# Side-chain recognition between a minibinder and a MobB domain protein

The target is a molybdopterin-guanine dinucleotide biosynthesis protein B (MobB) domain-containing protein from Acetobacterium.

Target sequence: MVNKIHHVPNMILIGSTARNSGKTTMAVAIIQRYKEKYPVIGVKVTTIAKKNGGCIRGGDGCGVCSSLSGDFEISEELNKSGNKDTSMLLASGADKVYWLKVLHSHTYEGFEALLKKIPKDALIVCESNSLRKVVKPGLFVMVKNTEDNQLKKTAKEVIDQADIVFENYFQDDFDELINEIDIRMNLSKDVSR

Starting minibinder sequence: SEELEKLREQIEIVKDFAEMLAKQLEKALRHLKKIGGSEEDVQEAIRKVLKFFLKFARDAFAQ

Co-folded model of the target and the binder:
Amino acid sequence: MVNKIHHVPNMILIGSTARNSGKTTMAVAIIQRYKEKYPVIGVKVTTIAKKNGGCIRGGDGCGVCSSLSGDFEISEELNKSGNKDTSMLLASGADKVYWLKVLHSHTYEGFEALLKKIPKDALIVCESNSLRKVVKPGLFVMVKNTEDNQLKKTAKEVIDQADIVFENYFQDDFDELINEIDIRMNLSKDVSR
Amino acid sequence: SEELEKLREQIEIVKDFAEMLAKQLEKALRHLKKIGGSEEDVQEAIRKVLKFFLKFARDAFAQ
Repeated sequence: MVNKIHHVPNMILIGSTARNSGKTTMAVAIIQRYKEKYPVIGVKVTTIAKKNGGCIRGGDGCGVCSSLSGDFEISEELNKSGNKDTSMLLASGADKVYWLKVLHSHTYEGFEALLKKIPKDALIVCESNSLRKVVKPGLFVMVKNTEDNQLKKTAKEVIDQADIVFENYFQDDFDELINEIDIRMNLSKDVSR
Repeated sequence: SEELEKLREQIEIVKDFAEMLAKQLEKALRHLKKIGGSEEDVQEAIRKVLKFFLKFARDAFAQ
């Protein structure tokens, strides 16, 4: 099977080495930096593995059905509160925030459908490890909060492709990261919307 | 009133963000203790979190 890749030079993809590694805090910082200069679209991707005879989100056997009605589902976050990652992305100043729920095998198709909803001149700030397998972004940033030998599986698969590895123990400065993003993506600090 | 409801929403947004940052700071301080970080390292981490929080809060209340 030929691996198909979306080339999305206007996307900053944010992955993480572990759960609760600060992907959302980084996404917020990036959105706040660019919301006055570009249309900004926030994206969260949740990849779902289907088990034989079970719910697509859960263990053996069907006890609770998934809310996923097909191969993928795209929803828009409309609430700035509620202690959700997508709500915080919207509250940080993104023009819109989408949540892509997608079967692992259909990530390419699901993201293709999402791209049709996004203006061509928008900056996309996206949280996902697994999306890197089907997307080549303008920049891929890996947030690291773990020892090197404790990477989660999805991070191990893509970390070699990271353009920047950021140690999110507040030892690295977000302002320095933002300046690096400006340089690598050729984004001007002087342009206003 | 609409003004009170807007203020309640803004407070809730800032509260949710503060809770997330507090968890991240706690992880950072435990990490600094584990690796033998100095008191200056601790103060720098706190300063960075406060800087980030204040920027977010200012933006949230400006709307």

All structures and outcomes described here are computed predictions, and none has been measured in an experiment.

## The middle and end of helix 1

The first mutant carries H31F in binder helix 1, and its predicted binding is far weaker than that of the starting design, which serves as the template. Binder H31 rests against target Y169. With phenylalanine, the binder adopts another pose, placing F31 among target N10, Y38, D121, A122, L123 and L187. The more hydrophobic ring may favor a different surface over the original site.

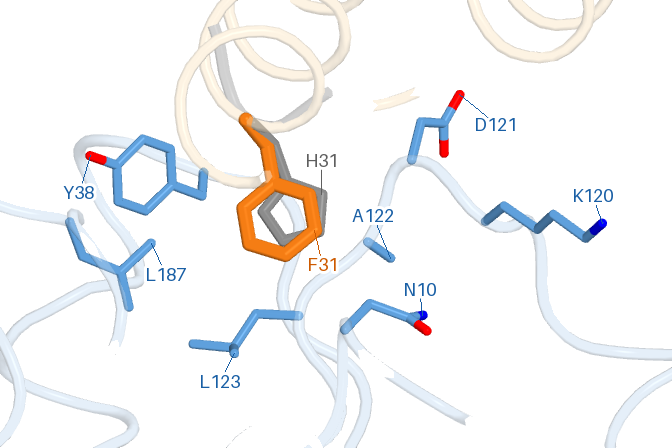
H31F near target N10, Y38 and L123, with the old binder overlaid on the new pose, the old side chain gray, the new one orange and target residues blue. In every panel, a dashed line is a polar contact in that particular model; the text counts only contacts that most of the models share.

M20I, midway along the same helix, is predicted to be strongly deleterious. Binder M20 reaches target T24, T25 and M88, whereas the shorter, branched isoleucine touches only M88. Binder K27 also loses its hydrogen bond to the target N20 backbone, and binder F56 leaves target S92. In this template, methionine's flexible reach may help seat both helices.

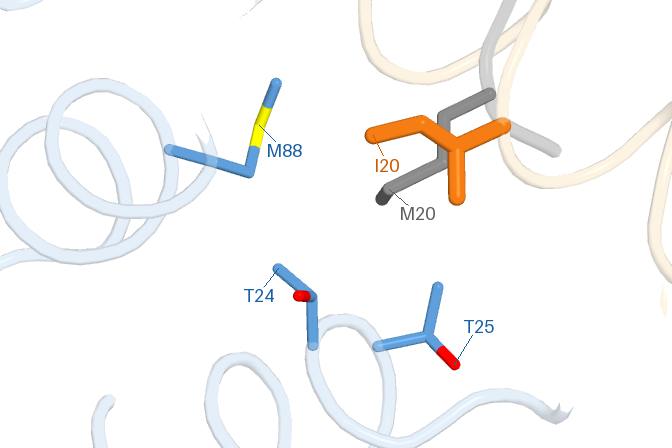
M20I beside target T24, T25 and M88.

With H31L, predicted binding is again much weaker. Histidine lies on target Y169, but the leucine mutant cannot be placed reliably on the target. Since aromatic and aliphatic replacements both fare poorly, the polarity of the histidine ring may matter, although its packing contact does not show why.

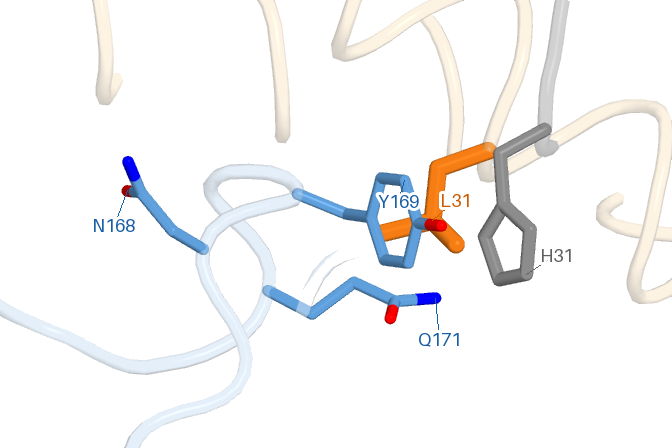
H31L overlaid on the template's pose, with target N168, Y169 and Q171.

## Around the target's F170 and Q171 loop

K48D, in binder helix 2, greatly weakens predicted binding. The lysine lies against target F170 and hydrogen-bonds to the backbone of target F170 and Q171. Aspartate is shorter and cannot donate such bonds, which may be why no dependable bound arrangement emerges.

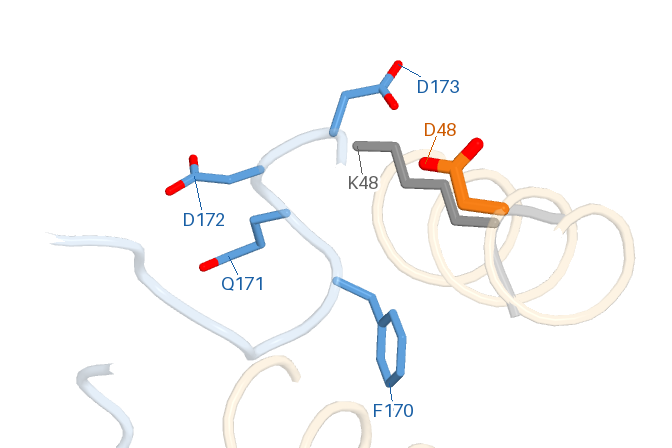
K48D superimposed on the template's pose, beside target F170, Q171, D172 and D173.

The longer acidic replacement, K48E, is also predicted to be highly deleterious. Its position on the target is uncertain too, so added length does not compensate for the loss of lysine's amino group. Either acid would also bring negative charge toward target D172 and D173, a plausible source of repulsion.

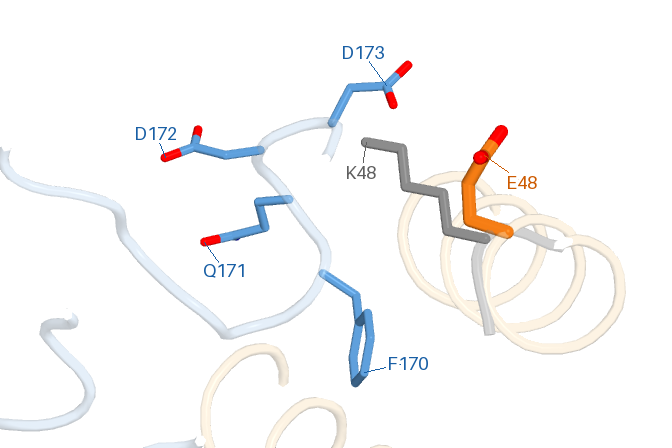
K48E superimposed on the template's pose, along target F170 through D173.

L32N, near the end of binder helix 1, is predicted to be neutral. Leucine and asparagine both merely graze target Q171, so even a marked change in polarity seems to matter little here. The starting design remains the template.

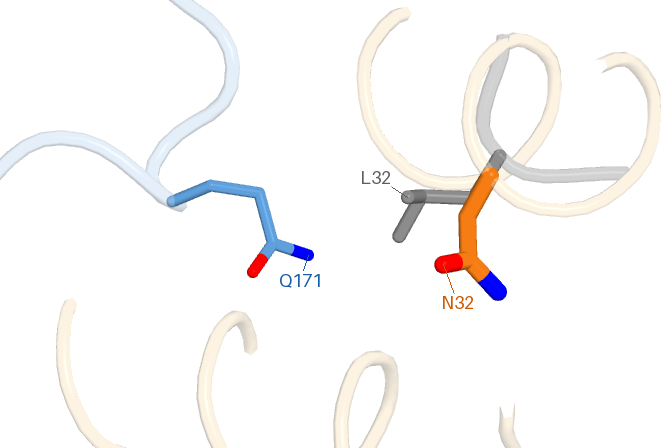
L32N next to target Q171.

Predicted binding is stronger with Q24N, which shortens a helix 1 side chain by one methylene group. Binder Q24 rests on target F170. Asparagine keeps that contact and adds hydrogen bonds to target T25 and the target N20 backbone, suggesting that the shorter amide is better placed to meet these polar groups.

The surroundings adjust as well. Binder L21 meets target T25, and binder K23 and K27 settle against target N20. Hydrogen bonds are lost from binder K27 to the target N20 backbone and from binder K48 to the target F170 backbone. The Q24N mutant becomes the template.

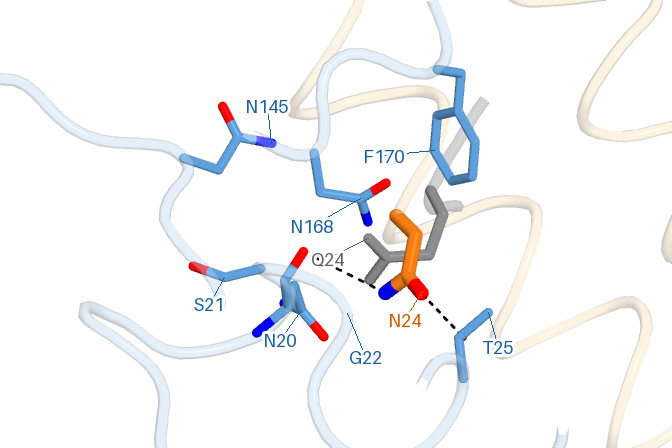
Q24N among target N20, S21, G22, T25 and F170.

## Helix 1 near the target's K80 loop

I13V leaves predicted binding essentially unchanged. Binder I13 contacts target K80, while the smaller valine lies against target S87, M88 and A91, and binder F17 also gains contact with M88. Binder D16 gives up its backbone hydrogen bonds with target G82 and N83, along with its N83 packing, and forms a salt bridge with target K84. Gains and losses appear to balance, and the template keeps isoleucine.

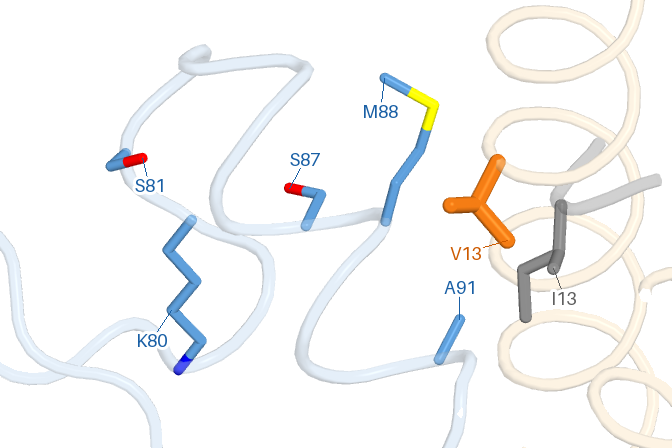
I13V with target K80, S81, S87, M88 and A91.

The neighboring charge reversal, E12K, is predicted to be neutral and is not carried forward. Both side chains touch target S81. Lysine adds a hydrogen bond to that residue's backbone, while binder D16 loses its bond to the target G82 backbone. Neither charge has a salt-bridge partner on the target, which may explain the tolerance.

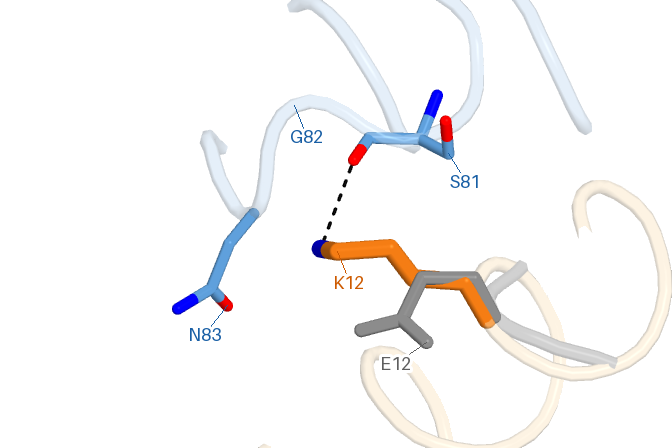
E12K alongside target S81, G82 and N83.

For F17H, predicted binding is far weaker. Binder F17 makes a nonpolar contact with V28 in a target helix, and the histidine mutant has no trustworthy modelled placement. A smaller, polar ring is probably a poor partner for valine, which offers no side-chain hydrogen bond to repay the loss of water.

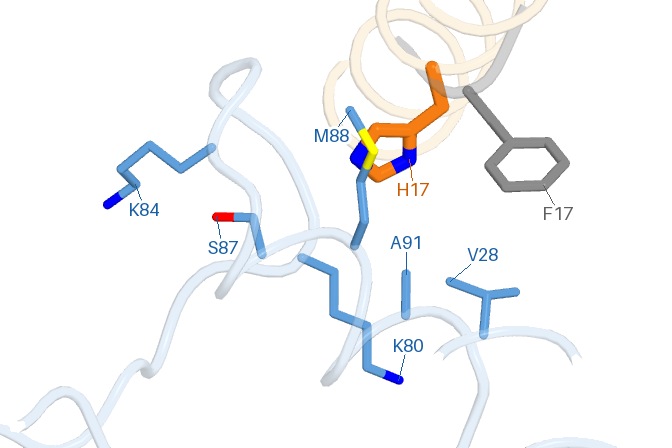
F17H overlaid on the template's pose, near target V28, M88 and A91.

## The target's Y169 to D173 loop and the T25 patch

D41E, early in binder helix 2, makes no appreciable difference to predicted binding. Binder D41 hydrogen-bonds to target Q171 through its own backbone, and glutamate preserves this bond while adding some packing against Q171. Farther along the helix, binder D59 loses a hydrogen bond to target Q32. The template retains aspartate.

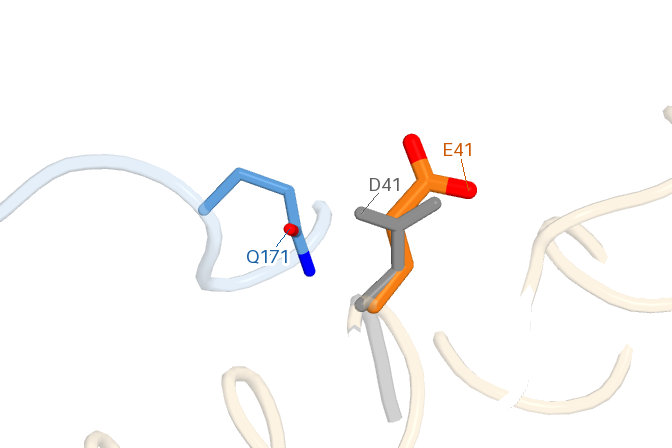
D41E beside target Q171.

In helix 1, A28I is predicted to be severely deleterious. The alanine methyl group fits against target Y169 and F170, yet the larger isoleucine only brushes F170. Binder L21 parts from target T25, binder K23 from target N20, and binder N24 loses its hydrogen bond to the N20 backbone. The branched side chain probably props the helix away from a surface it needs to approach closely.

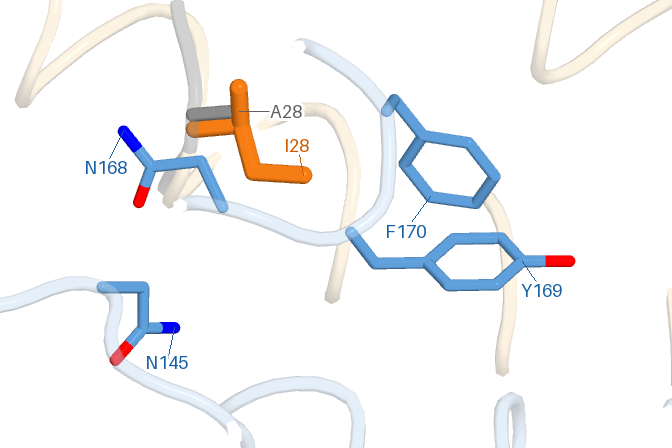
A28I facing target N145, N168, Y169 and F170.

Much weaker predicted binding follows from D41N in helix 2. The template's backbone hydrogen bond to target Q171 should be equally possible with asparagine, but the mutant yields no reliable complex, so the contacts do not explain the result. Because glutamate is tolerated, negative charge may be what matters, perhaps by stabilizing the start of the binder helix.

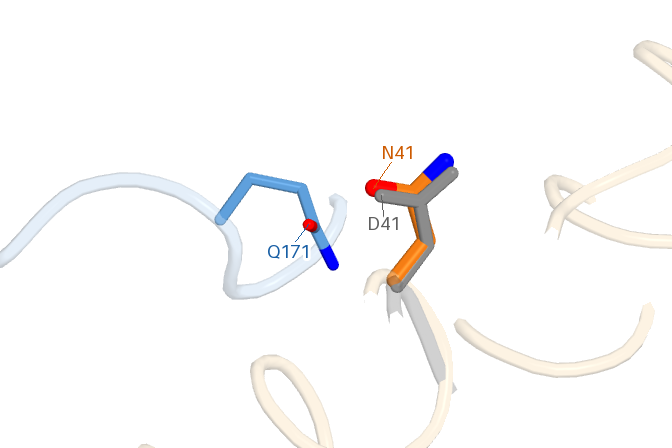
D41N placed on the template's pose, with target Q171.

M20I, now made in the template containing Q24N, is predicted to be neutral. As before, isoleucine keeps target M88 and loses target T24 and T25. This time binder F17 and F56 also close onto M88, and binder K34 reaches target E147, while binder L21 leaves target T25 and binder F52 leaves target V28.

The new packing may offset the losses, and the polar contacts of binder N24 may make methionine's reach less important. The same mutation can thus be costly in one background and harmless in another. Methionine stays in the template.

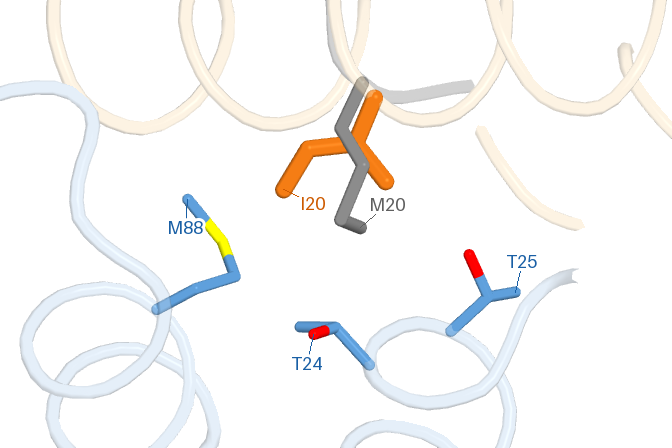
M20I in the Q24N background, with target T24, T25 and M88.

V49H, in binder helix 2, is predicted to be beneficial. Valine offers only a nonpolar contact with target F170. Histidine hydrogen-bonds to the target F170 backbone and to target D172, and lies against target Q171 and D172. A ring that can both pack and donate hydrogen bonds appears better suited to this acidic loop and its available backbone.

Binder N24 now also touches and hydrogen-bonds to target D172, so both helices engage the same acid. The hydrogen bond to the target N20 backbone passes from binder N24 back to binder K27, while binder L21 and K23 lose their respective contacts with target T25 and N20. Q24N+V49H becomes the template.

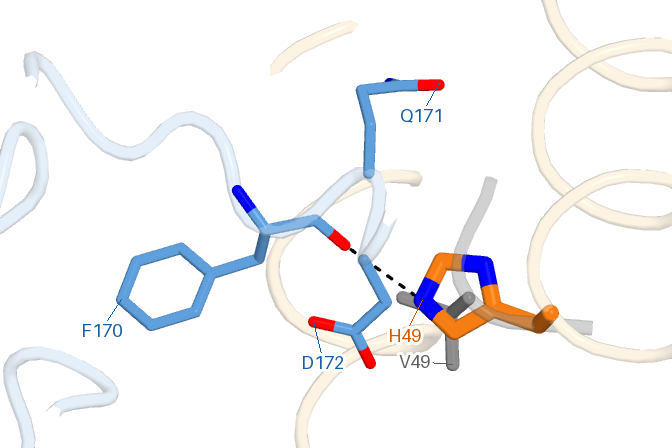
V49H against target F170, Q171 and D172.

K48T, at the adjacent position, makes predicted binding far weaker. In this template binder K48 lies against target D173 and forms a salt bridge with it, whereas threonine keeps only the packing. Binder K51 takes over the salt bridge, but binder N24 loses its hold on target D172 and binder H49 no longer touches target Q171. Together with the acidic replacements, this suggests that a long, positive side chain at binder position 48 helps align the loop with the binder.

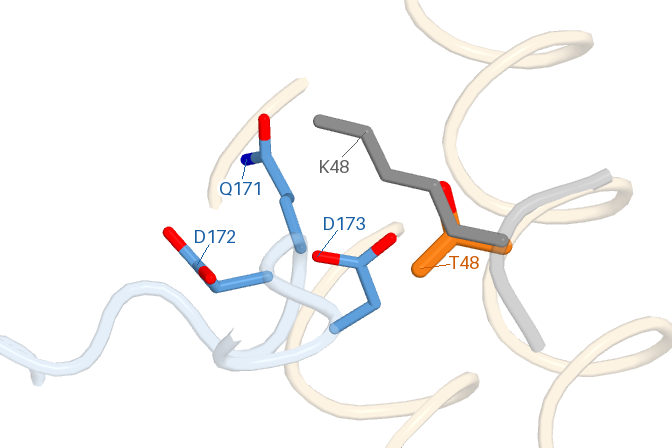
K48T near target Q171, D172 and D173.

## The binder's C terminus

Q63I, at the binder's terminal residue, is predicted to be deleterious. Glutamine hydrogen-bonds to target K80 and the target A91 backbone, while isoleucine makes no persistent contact with the target. An amide can both donate and accept hydrogen bonds, so replacing it with a hydrocarbon probably releases this end of the chain. The mutation is not kept.

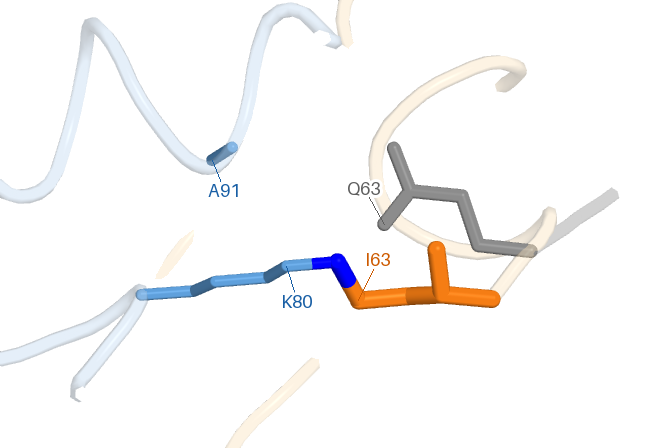
Q63I with target K80 and A91.

## The interface as a whole

The best design of the series is Q24N+V49H. Its predicted binding is far stronger than that of the starting design, and its interface is modelled with confidence.

Final minibinder sequence: SEELEKLREQIEIVKDFAEMLAKNLEKALRHLKKIGGSEEDVQEAIRKHLKFFLKFARDAFAQ

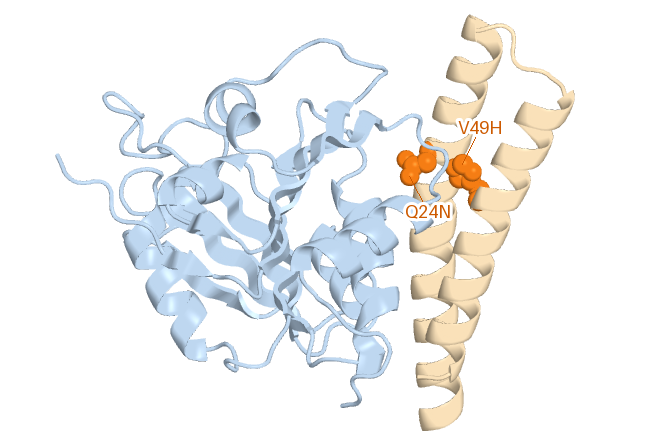
The whole final complex, with the target pale blue, the binder pale orange and the side chains changed by Q24N+V49H as orange spheres.

Along the target's Y169 to D173 loop, the predictions favor closely fitted polar side chains on the binder: asparagine at 24 to link target T25 and D172, histidine at 49 for target D172 and the F170 backbone, and lysine at 48 for target D173. Nearby, they favor a small alanine at binder position 28, histidine at 31 against target Y169, and either acid at 41.

Against the target's helices, they favor hydrophobic packing, with binder F17 on target V28 and binder M20 spanning target T25 and M88. Binder F52 and F56 extend this patch, though neither is varied here. Glutamine at binder position 63 adds a polar attachment at the edge, while binder positions 12, 13 and 32 tolerate the replacements tried.

The predictions argue against branched bulk at binder position 28, acids or threonine at 48, loss of charge at 41, a polar ring at 17, and hydrophobic replacements at 31 or 63. Isoleucine at 20 is tolerated in only one of the two backgrounds examined, so they favor keeping methionine there.